# Designing a minibinder for a DUF1642 domain-containing protein

This site on a DUF1642 domain-containing protein from Companilactobacillus mixes aromatic and aliphatic side chains with acidic ones. A binder has to cover the oily surface without burying the neighbouring charges unpaired. Structures and binding outcomes here are all computed, and none has been checked by experiment.

Target sequence: MGSEEFAEAWIFYSKKEENKDMTEKRVLNGYSKDVQVDFKKLSEDYDFPLYEIMEDSFRHLPALQNLIDVIQDEDDDKRLLQDIADYINGKAKFSEQKYYIKMPKVNYPYLIRDMGGKFDHAQSPDILGSGENSFTEQEIKAIDSRYMVFAVPVEADDE

Starting binder, 78 residues: SRFDNLAAVEAGEDPRAVLARKAREATTEEEQEEFLDGLANLLIARGKETGKSESLIRANTESFTQQQRERFAERDAQ

In silico complex, binder last:
Amino acid sequence: MGSEEFAEAWIFYSKKEENKDMTEKRVLNGYSKDVQVDFKKLSEDYDFPLYEIMEDSFRHLPALQNLIDVIQDEDDDKRLLQDIADYINGKAKFSEQKYYIKMPKVNYPYLIRDMGGKFDHAQSPDILGSGENSFTEQEIKAIDSRYMVFAVPVEADDE
Amino acid sequence: SRFDNLAAVEAGEDPRAVLARKAREATTEEEQEEFLDGLANLLIARGKETGKSESLIRANTESFTQQQRERFAERDAQ
Repeated sequence: MGSEEFAEAWIFYSKKEENKDMTEKRVLNGYSKDVQVDFKKLSEDYDFPLYEIMEDSFRHLPALQNLIDVIQDEDDDKRLLQDIADYINGKAKFSEQKYYIKMPKVNYPYLIRDMGGKFDHAQSPDILGSGENSFTEQEIKAIDSRYMVFAVPVEADDE
Repeated sequence: SRFDNLAAVEAGEDPRAVLARKAREATTEEEQEEFLDGLANLLIARGKETGKSESLIRANTESFTQQQRERFAERDAQ
């Protein structure tokens, strides 16, 4: 793998980031919740986060340390470090888990919110023209925390 | 050399505090490049001492020095 290929990948990522809307962050996928917590701690608790990766005291971030120890490929190392840098600099975020509120034993089990903020019920989460059909945990709690018993991860829904 | 002095932290000093002070004091382009060279040497030395892989040391050193160069440029633009 030559240095030209690395430089081309770096240029590509740089151009991709420049073309994004300023209000839109790149979404990081594939990291466990424990690793995400460690990204946040690294960003919030340290003046020189990338120095900390080289320290023995990095053991305070065990999930991230374990990930670093498992990676054996230089391209994966570079990708991880770019993701860390982008997160620290506010250019990247983690996806928040989204849920359907799916009530059992009713004809229209999905709770949705239309464009005017009014709640309605739907037979399918993919209703054309609907406002919101999925919610974060915080959004569900803000509606009514009892709805959490009906929360189904959007990836796990068996329509 | 001066790079060795950045990497050779005096007894009792926290490397993070030394880095913060030297980054703040590096105001000219020459001083900033000297800081970046010292930072790279520190990262390489510390990564070897703590048993990090060569690929991680190289990747992290490149990423951190570039990030710090950008921080100098942003500070100077203010």

The binder's helix 2 lies against the target's Phe48, Tyr51 and Glu52. Helix 3 crosses Tyr51, Met54 and Glu55, and helix 4 reaches from Leu50 to Glu74, Asp77 and Leu81. Each variant is built on the current lead, initially the starting binder, and compared with it.

## Phenylalanine 64 to lysine

Bearing lysine in place of phenylalanine 64, the binder is predicted to bind far less strongly. The helix 4 ring sits against the target's Phe48, Leu50 and Tyr51, and the variant has no reliable pose. Placing a charge among these hydrophobic groups is probably costly.

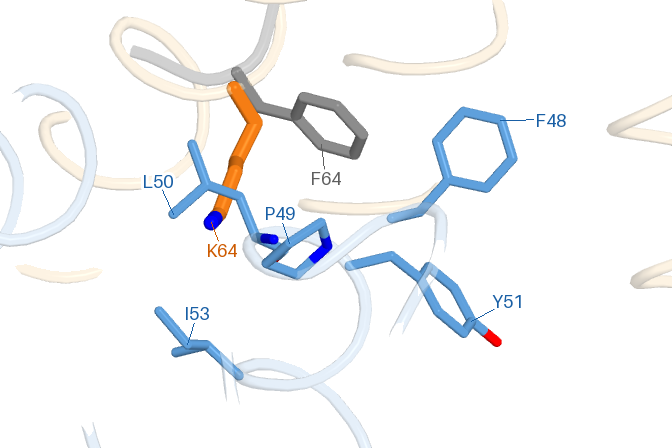
Phenylalanine 64 to lysine near the target's Phe48, Leu50 and Tyr51, with the old side chain gray, the new one orange and target residues blue. Dashes in these pictures mark polar contacts in a single prediction; only those that persist from model to model count as bonds in the text.

## Leucine 19 to isoleucine, glutamine 68 to methionine

Introduced together, leucine 19 to isoleucine and glutamine 68 to methionine improve predicted binding. On helix 2, Ile19 keeps leucine's hydrophobic contacts with the target's Phe48 and Tyr51. On helix 4, position 68 trades a glancing contact with the target's Phe48 for one with Trp10. Neither change clearly explains the gain, and both are carried forward in the new lead.

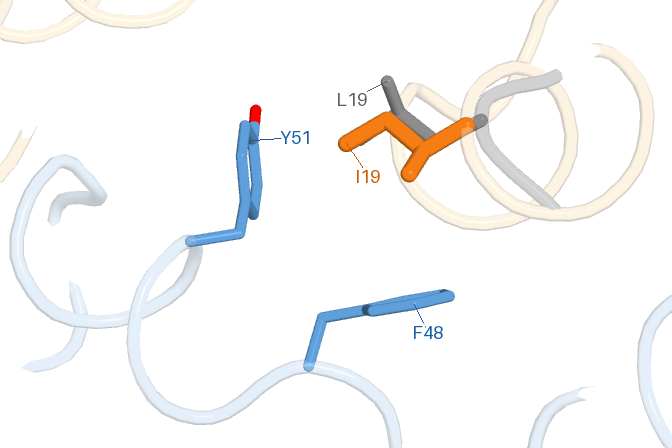
Leucine 19 to isoleucine beside the target's Phe48 and Tyr51.

## Arginine 16 to isoleucine, arginine 46 to histidine

Placed in the current lead, arginine 16 to isoleucine and arginine 46 to histidine shift predicted binding sharply for the worse. The binder's Arg16, on helix 2, forms a salt bridge with the target's Glu52, and Arg46, on helix 3, forms one with Glu55. Neither replacement offers a dependable positive charge, which may be why no convincing complex emerges.

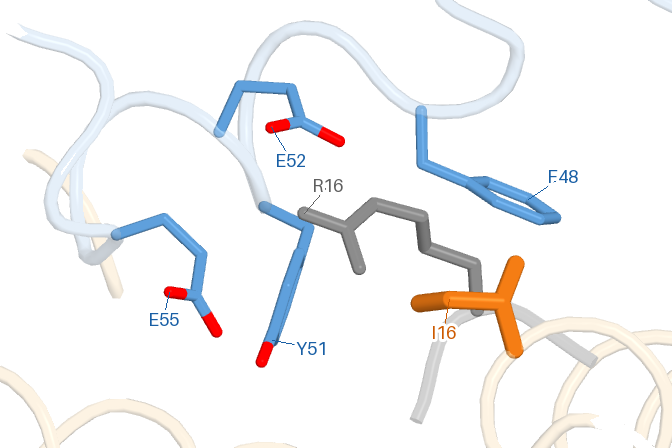
Arginine 16 to isoleucine near the target's Tyr51 and Glu52.

## Arginine 46 to lysine, arginine 71 to glutamine

For arginine 46 to lysine with arginine 71 to glutamine, the binding outlook is likely neutral. Lys46 preserves the salt bridge to the target's Glu55, still lies against Met54 and also reaches Tyr51. On helix 4, Gln71 gives up arginine's contact with the target's Trp10 and its hydrogen bond to Asn89. Lysine seems an adequate substitute at 46, but the lead is unchanged.

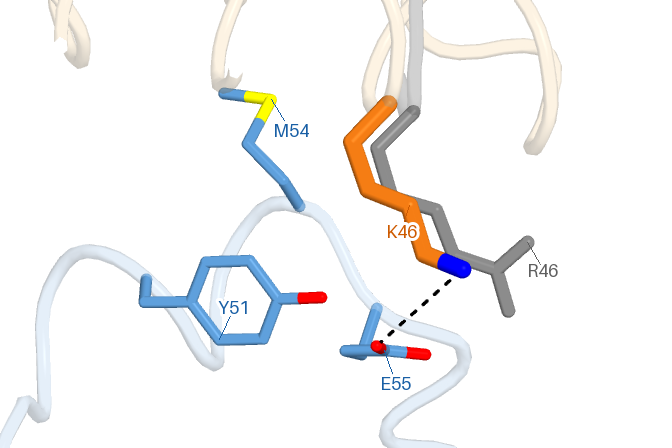
Arginine 46 to lysine beside the target's Tyr51, Met54 and Glu55.

## Arginine 16 to alanine, phenylalanine 64 to isoleucine

Arginine 16 to alanine with phenylalanine 64 to isoleucine may render the binder much less potent than the current lead. Ala16 loses the target's Tyr51 and Glu52 and touches Phe6 instead. Ile64 keeps the target's Phe48 and Leu50 but loses Tyr51, as does the binder's Ile19. Both shorter side chains could contribute to uncovering that tyrosine.

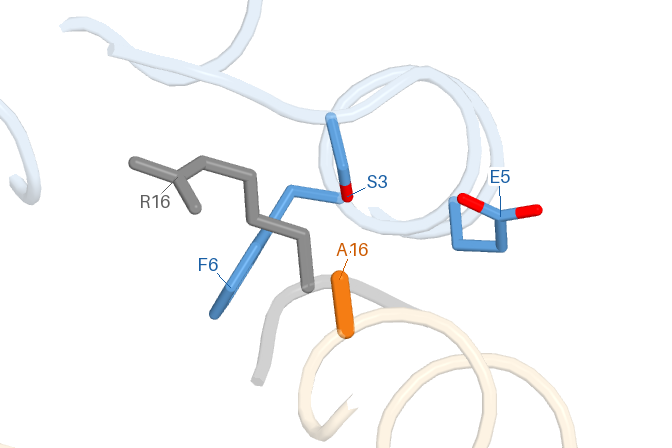
Arginine 16 to alanine near the target's Glu5 and Phe6.

## Threonine 50 to tyrosine, serine 55 to tyrosine

If threonine 50 and serine 55 both became tyrosine, binding would probably be severely compromised. Thr50, on helix 3, hydrogen-bonds to the backbone of the target's Met54, and Ser55, on helix 4, to the target's Asp77. The tyrosines still touch acidic target residues but make neither bond, presumably because their hydroxyls sit too far out.

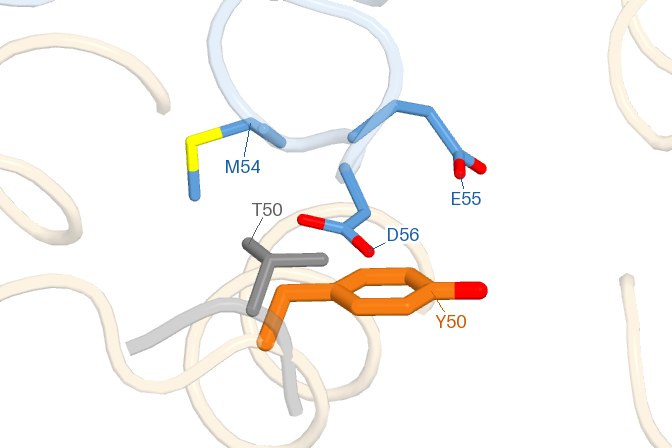
Threonine 50 to tyrosine beside the target's Met54, Glu55 and Asp56.

## Arginine 24 to tryptophan

With arginine 24 changed to tryptophan, the binder is expected to bind much more weakly. Neither side chain at this helix 2 position holds a steady target contact, so direct contacts do not explain the result. The binder does shift, pulling Ile19 and Ala20 off the target's Phe48, and Leu43 off the target's Met54.

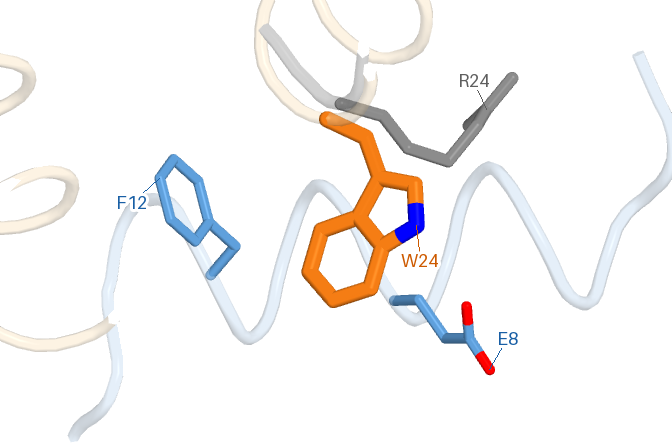
Arginine 24 to tryptophan near the target's Glu8 and Phe12.

## Arginine 16 to valine

On its own, arginine 16 to valine greatly impairs predicted binding, leaving no well-defined pose. This variant isolates the position. Arginine can lay its long chain on the target's Tyr51 while pairing with Glu52, whereas valine has neither the reach nor the charge.

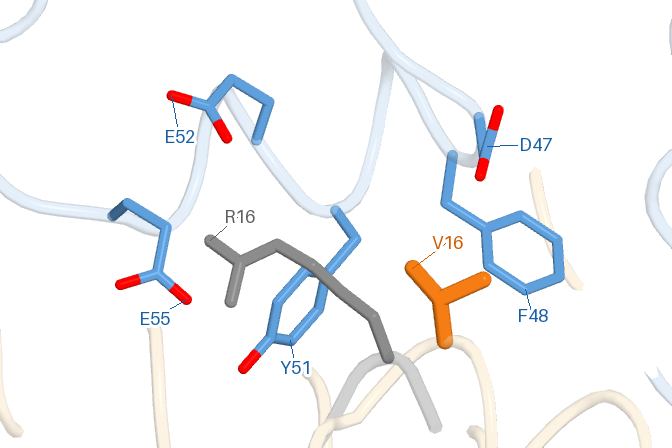
Arginine 16 to valine near the target's Phe48, Tyr51 and Glu52.

## Isoleucine 19 to methionine, serine 63 to proline

In the current lead, isoleucine 19 to methionine and serine 63 to proline move predicted binding in a strongly unfavorable direction. Ile19 rests on the target's Phe48 and Tyr51, while Ser63 grazes its Leu50, Leu81 and Ala85. The variant cannot be placed with confidence. Proline could distort helix 4, though the more flexible methionine may share the blame.

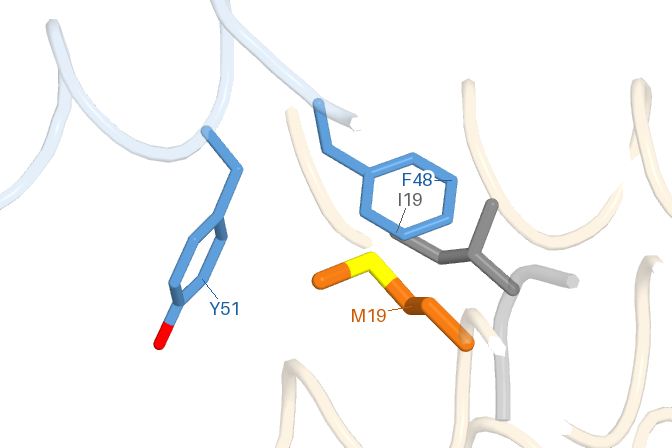
Isoleucine 19 to methionine beside the target's Phe48 and Tyr51.

## Alanine 23 to valine

The binding outlook for alanine 23 to valine is likely very negative. On helix 2, alanine has no steady target contact, while valine reaches the target's Phe12. The pose shifts, however: the binder's Leu43 and Ile57 leave the target's Met54, and its Glu62 approaches the like-charged target Glu74. The peripheral contact appears to come at the centre's expense.

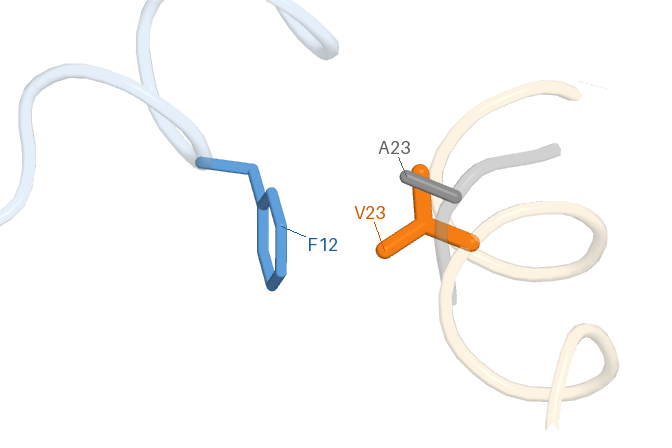
Alanine 23 to valine beside the target's Phe12.

## Serine 63 to alanine

Serine 63 to alanine may make the binder more potent than the current lead. Like serine, alanine only brushes the target's Leu50, Leu81 and Ala85, but the binder's Leu56 now meets the target's Met54, and Gln67 meets Leu50. Removing a hydroxyl plausibly suits these nonpolar surroundings, and alanine also favors the helix. This variant becomes the lead.

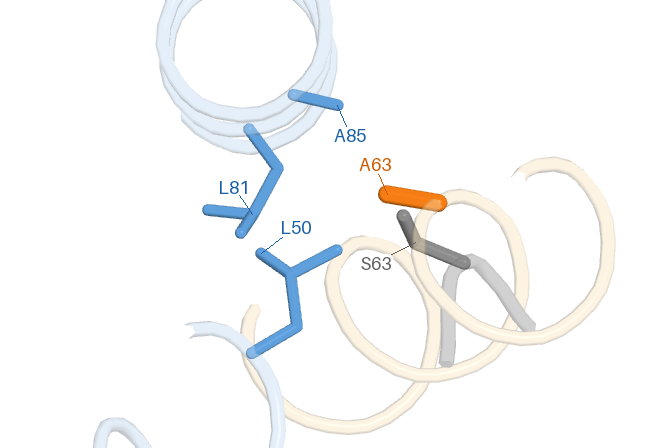
Serine 63 to alanine near the target's Leu50, Leu81 and Ala85.

## Arginine 16 to glutamine, phenylalanine 64 to arginine

Were arginine 16 changed to glutamine and phenylalanine 64 to arginine, binding would probably suffer badly. Gln16 keeps the target's Phe48 but loses Tyr51 and the Glu52 salt bridge, while Arg64 retains only the target's Leu50. The binder shifts, and more of helix 2 leaves the aromatic pair. Charge is removed beside an acid and added to a hydrophobic patch, and either could hurt.

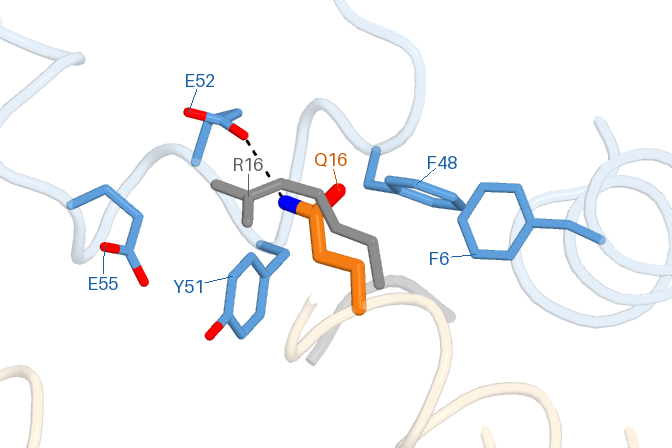
Arginine 16 to glutamine near the target's Phe48, Tyr51 and Glu52.

## Arginine 46 to methionine, alanine 59 to serine

Carrying arginine 46 to methionine and alanine 59 to serine, the binder is modelled as binding far less strongly, with no trustworthy pose. Methionine cannot replace the salt bridge to the target's Glu55. Serine adds a hydroxyl where helix 4 fits against the target's Asp77, Lys78 and Leu81. The two effects cannot be separated.

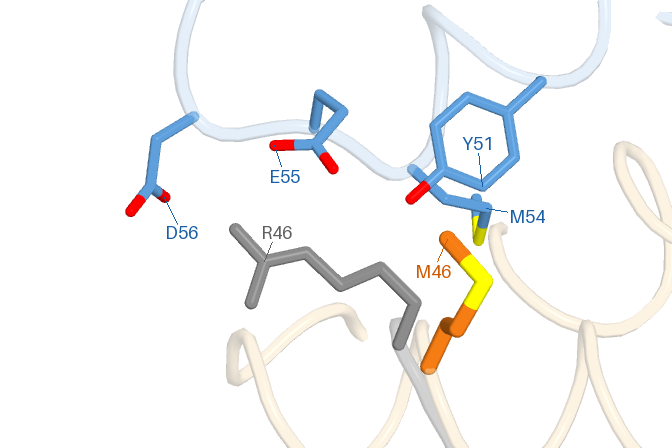
Arginine 46 to methionine near the target's Tyr51, Met54 and Glu55.

## Lysine 52 to arginine, phenylalanine 64 to leucine

Introducing lysine 52 to arginine with phenylalanine 64 to leucine has essentially no effect on predicted binding. In the loop before helix 4, Arg52 keeps lysine's contacts with the target's Met54 and Glu55 backbone, adding a hydrogen bond to the Ile53 backbone and contact with Ile68. Leu64 holds the target's Leu50 and Tyr51 but loses Phe48. Gains and losses may cancel, and neither mutation is kept.

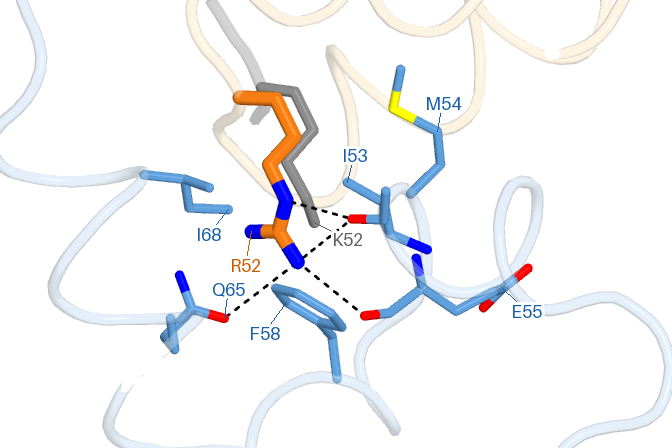
Lysine 52 to arginine near the target's Ile53, Met54, Glu55 and Ile68.

## Arginine 16 to methionine, leucine 42 to methionine

Changing arginine 16 and leucine 42 to methionine in the current lead shifts predicted binding very unfavorably. Met16 still covers the target's Phe48 and Tyr51, and Met42, on helix 3, still touches Tyr51. But the bridge to the target's Glu52 is gone, and the binder's Pro15 and Ile19 lose their aromatic contacts. Hydrophobic length alone seems insufficient at 16, although Met42 may contribute to the loss.

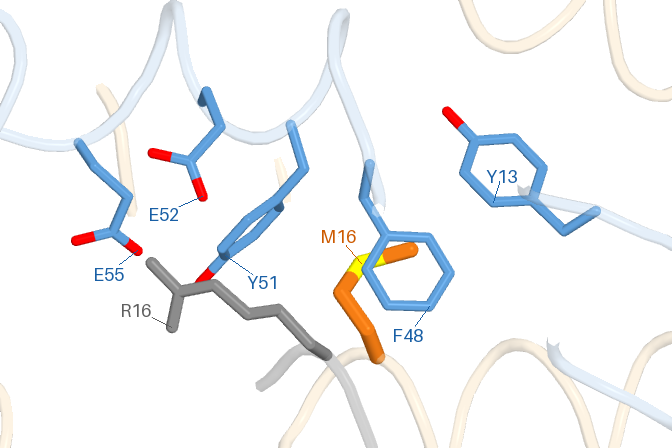
Arginine 16 to methionine beside the target's Phe48, Tyr51 and Glu52.

## Phenylalanine 72 to tryptophan, glutamate 74 to aspartate

For phenylalanine 72 to tryptophan with glutamate 74 to aspartate, the outlook for binding is likely strongly negative. On helix 4, the binder's Phe72 has no steady target contact, and its Glu74 only skims the target's Lys16. Such sparse contacts do not explain why the variant lacks a credible pose.

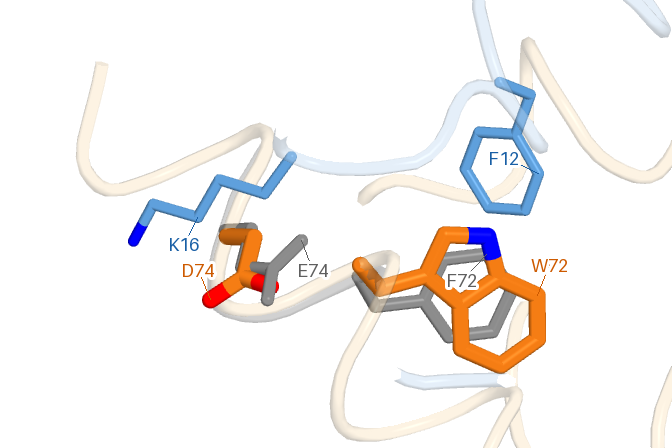
Phenylalanine 72 to tryptophan and glutamate 74 to aspartate near the target's Phe12 and Lys16.

## Arginine 21 to threonine, leucine 43 to arginine

Arginine 21 to threonine with leucine 43 to arginine may leave the binder far less potent than the current lead. Arg21, on helix 2, makes no lasting target contact, whereas Leu43, on helix 3, rests on the target's Tyr51 and Met54. No reliable complex is found. A buried charge at 43 is the likelier cause, though it is not tested alone.

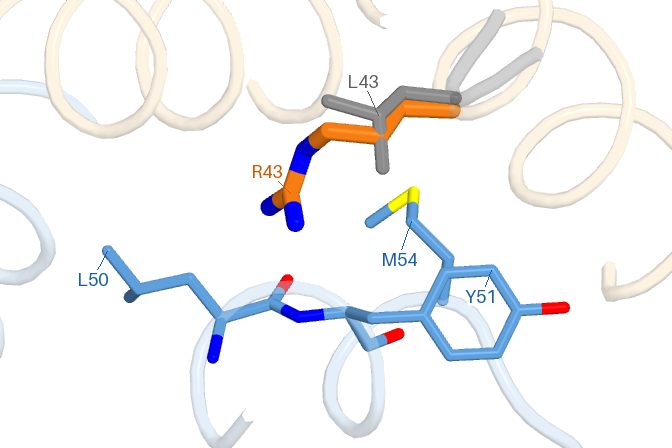
Leucine 43 to arginine near the target's Leu50, Tyr51 and Met54.

## The resulting design and what the target favors

The best design combines leucine 19 to isoleucine, glutamine 68 to methionine and serine 63 to alanine. Its interface is confidently modelled, and its predicted binding is far better than the starting binder's.

Best binder sequence: SRFDNLAAVEAGEDPRAVIARKAREATTEEEQEEFLDGLANLLIARGKETGKSESLIRANTEAFTQQMRERFAERDAQ

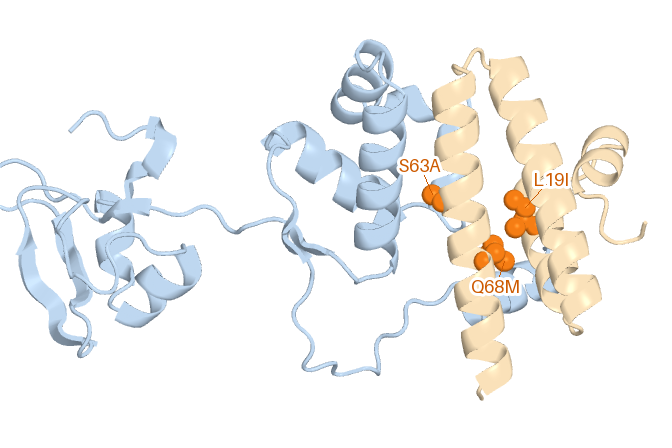
The whole final complex, with the target pale blue, the binder pale orange and side chains that differ from the start as orange spheres.

The predictions favor hydrophobic cover for the target's Phe48, Leu50, Tyr51 and Met54, supplied by the binder's Ile19, Leu42, Leu43, Leu56 and Phe64. Leucine is tolerated at 64 alongside Arg52, and alanine is preferred to serine at 63.

Around that patch, they favor long, positive side chains: arginine at binder position 16 for the target's Glu52, and arginine or lysine at 46 for its Glu55. The binder's compact Thr50, Ser55 and Asn60 provide hydrogen bonds to the target's backbone and Asp77.

The models argue against charge at binder position 64 and probably 43, and against neutral residues at 16 and probably 46. Tyrosines at 50 and 55, proline at 63, and bulky hydrophobic replacements at 23 or 24 also look best avoided.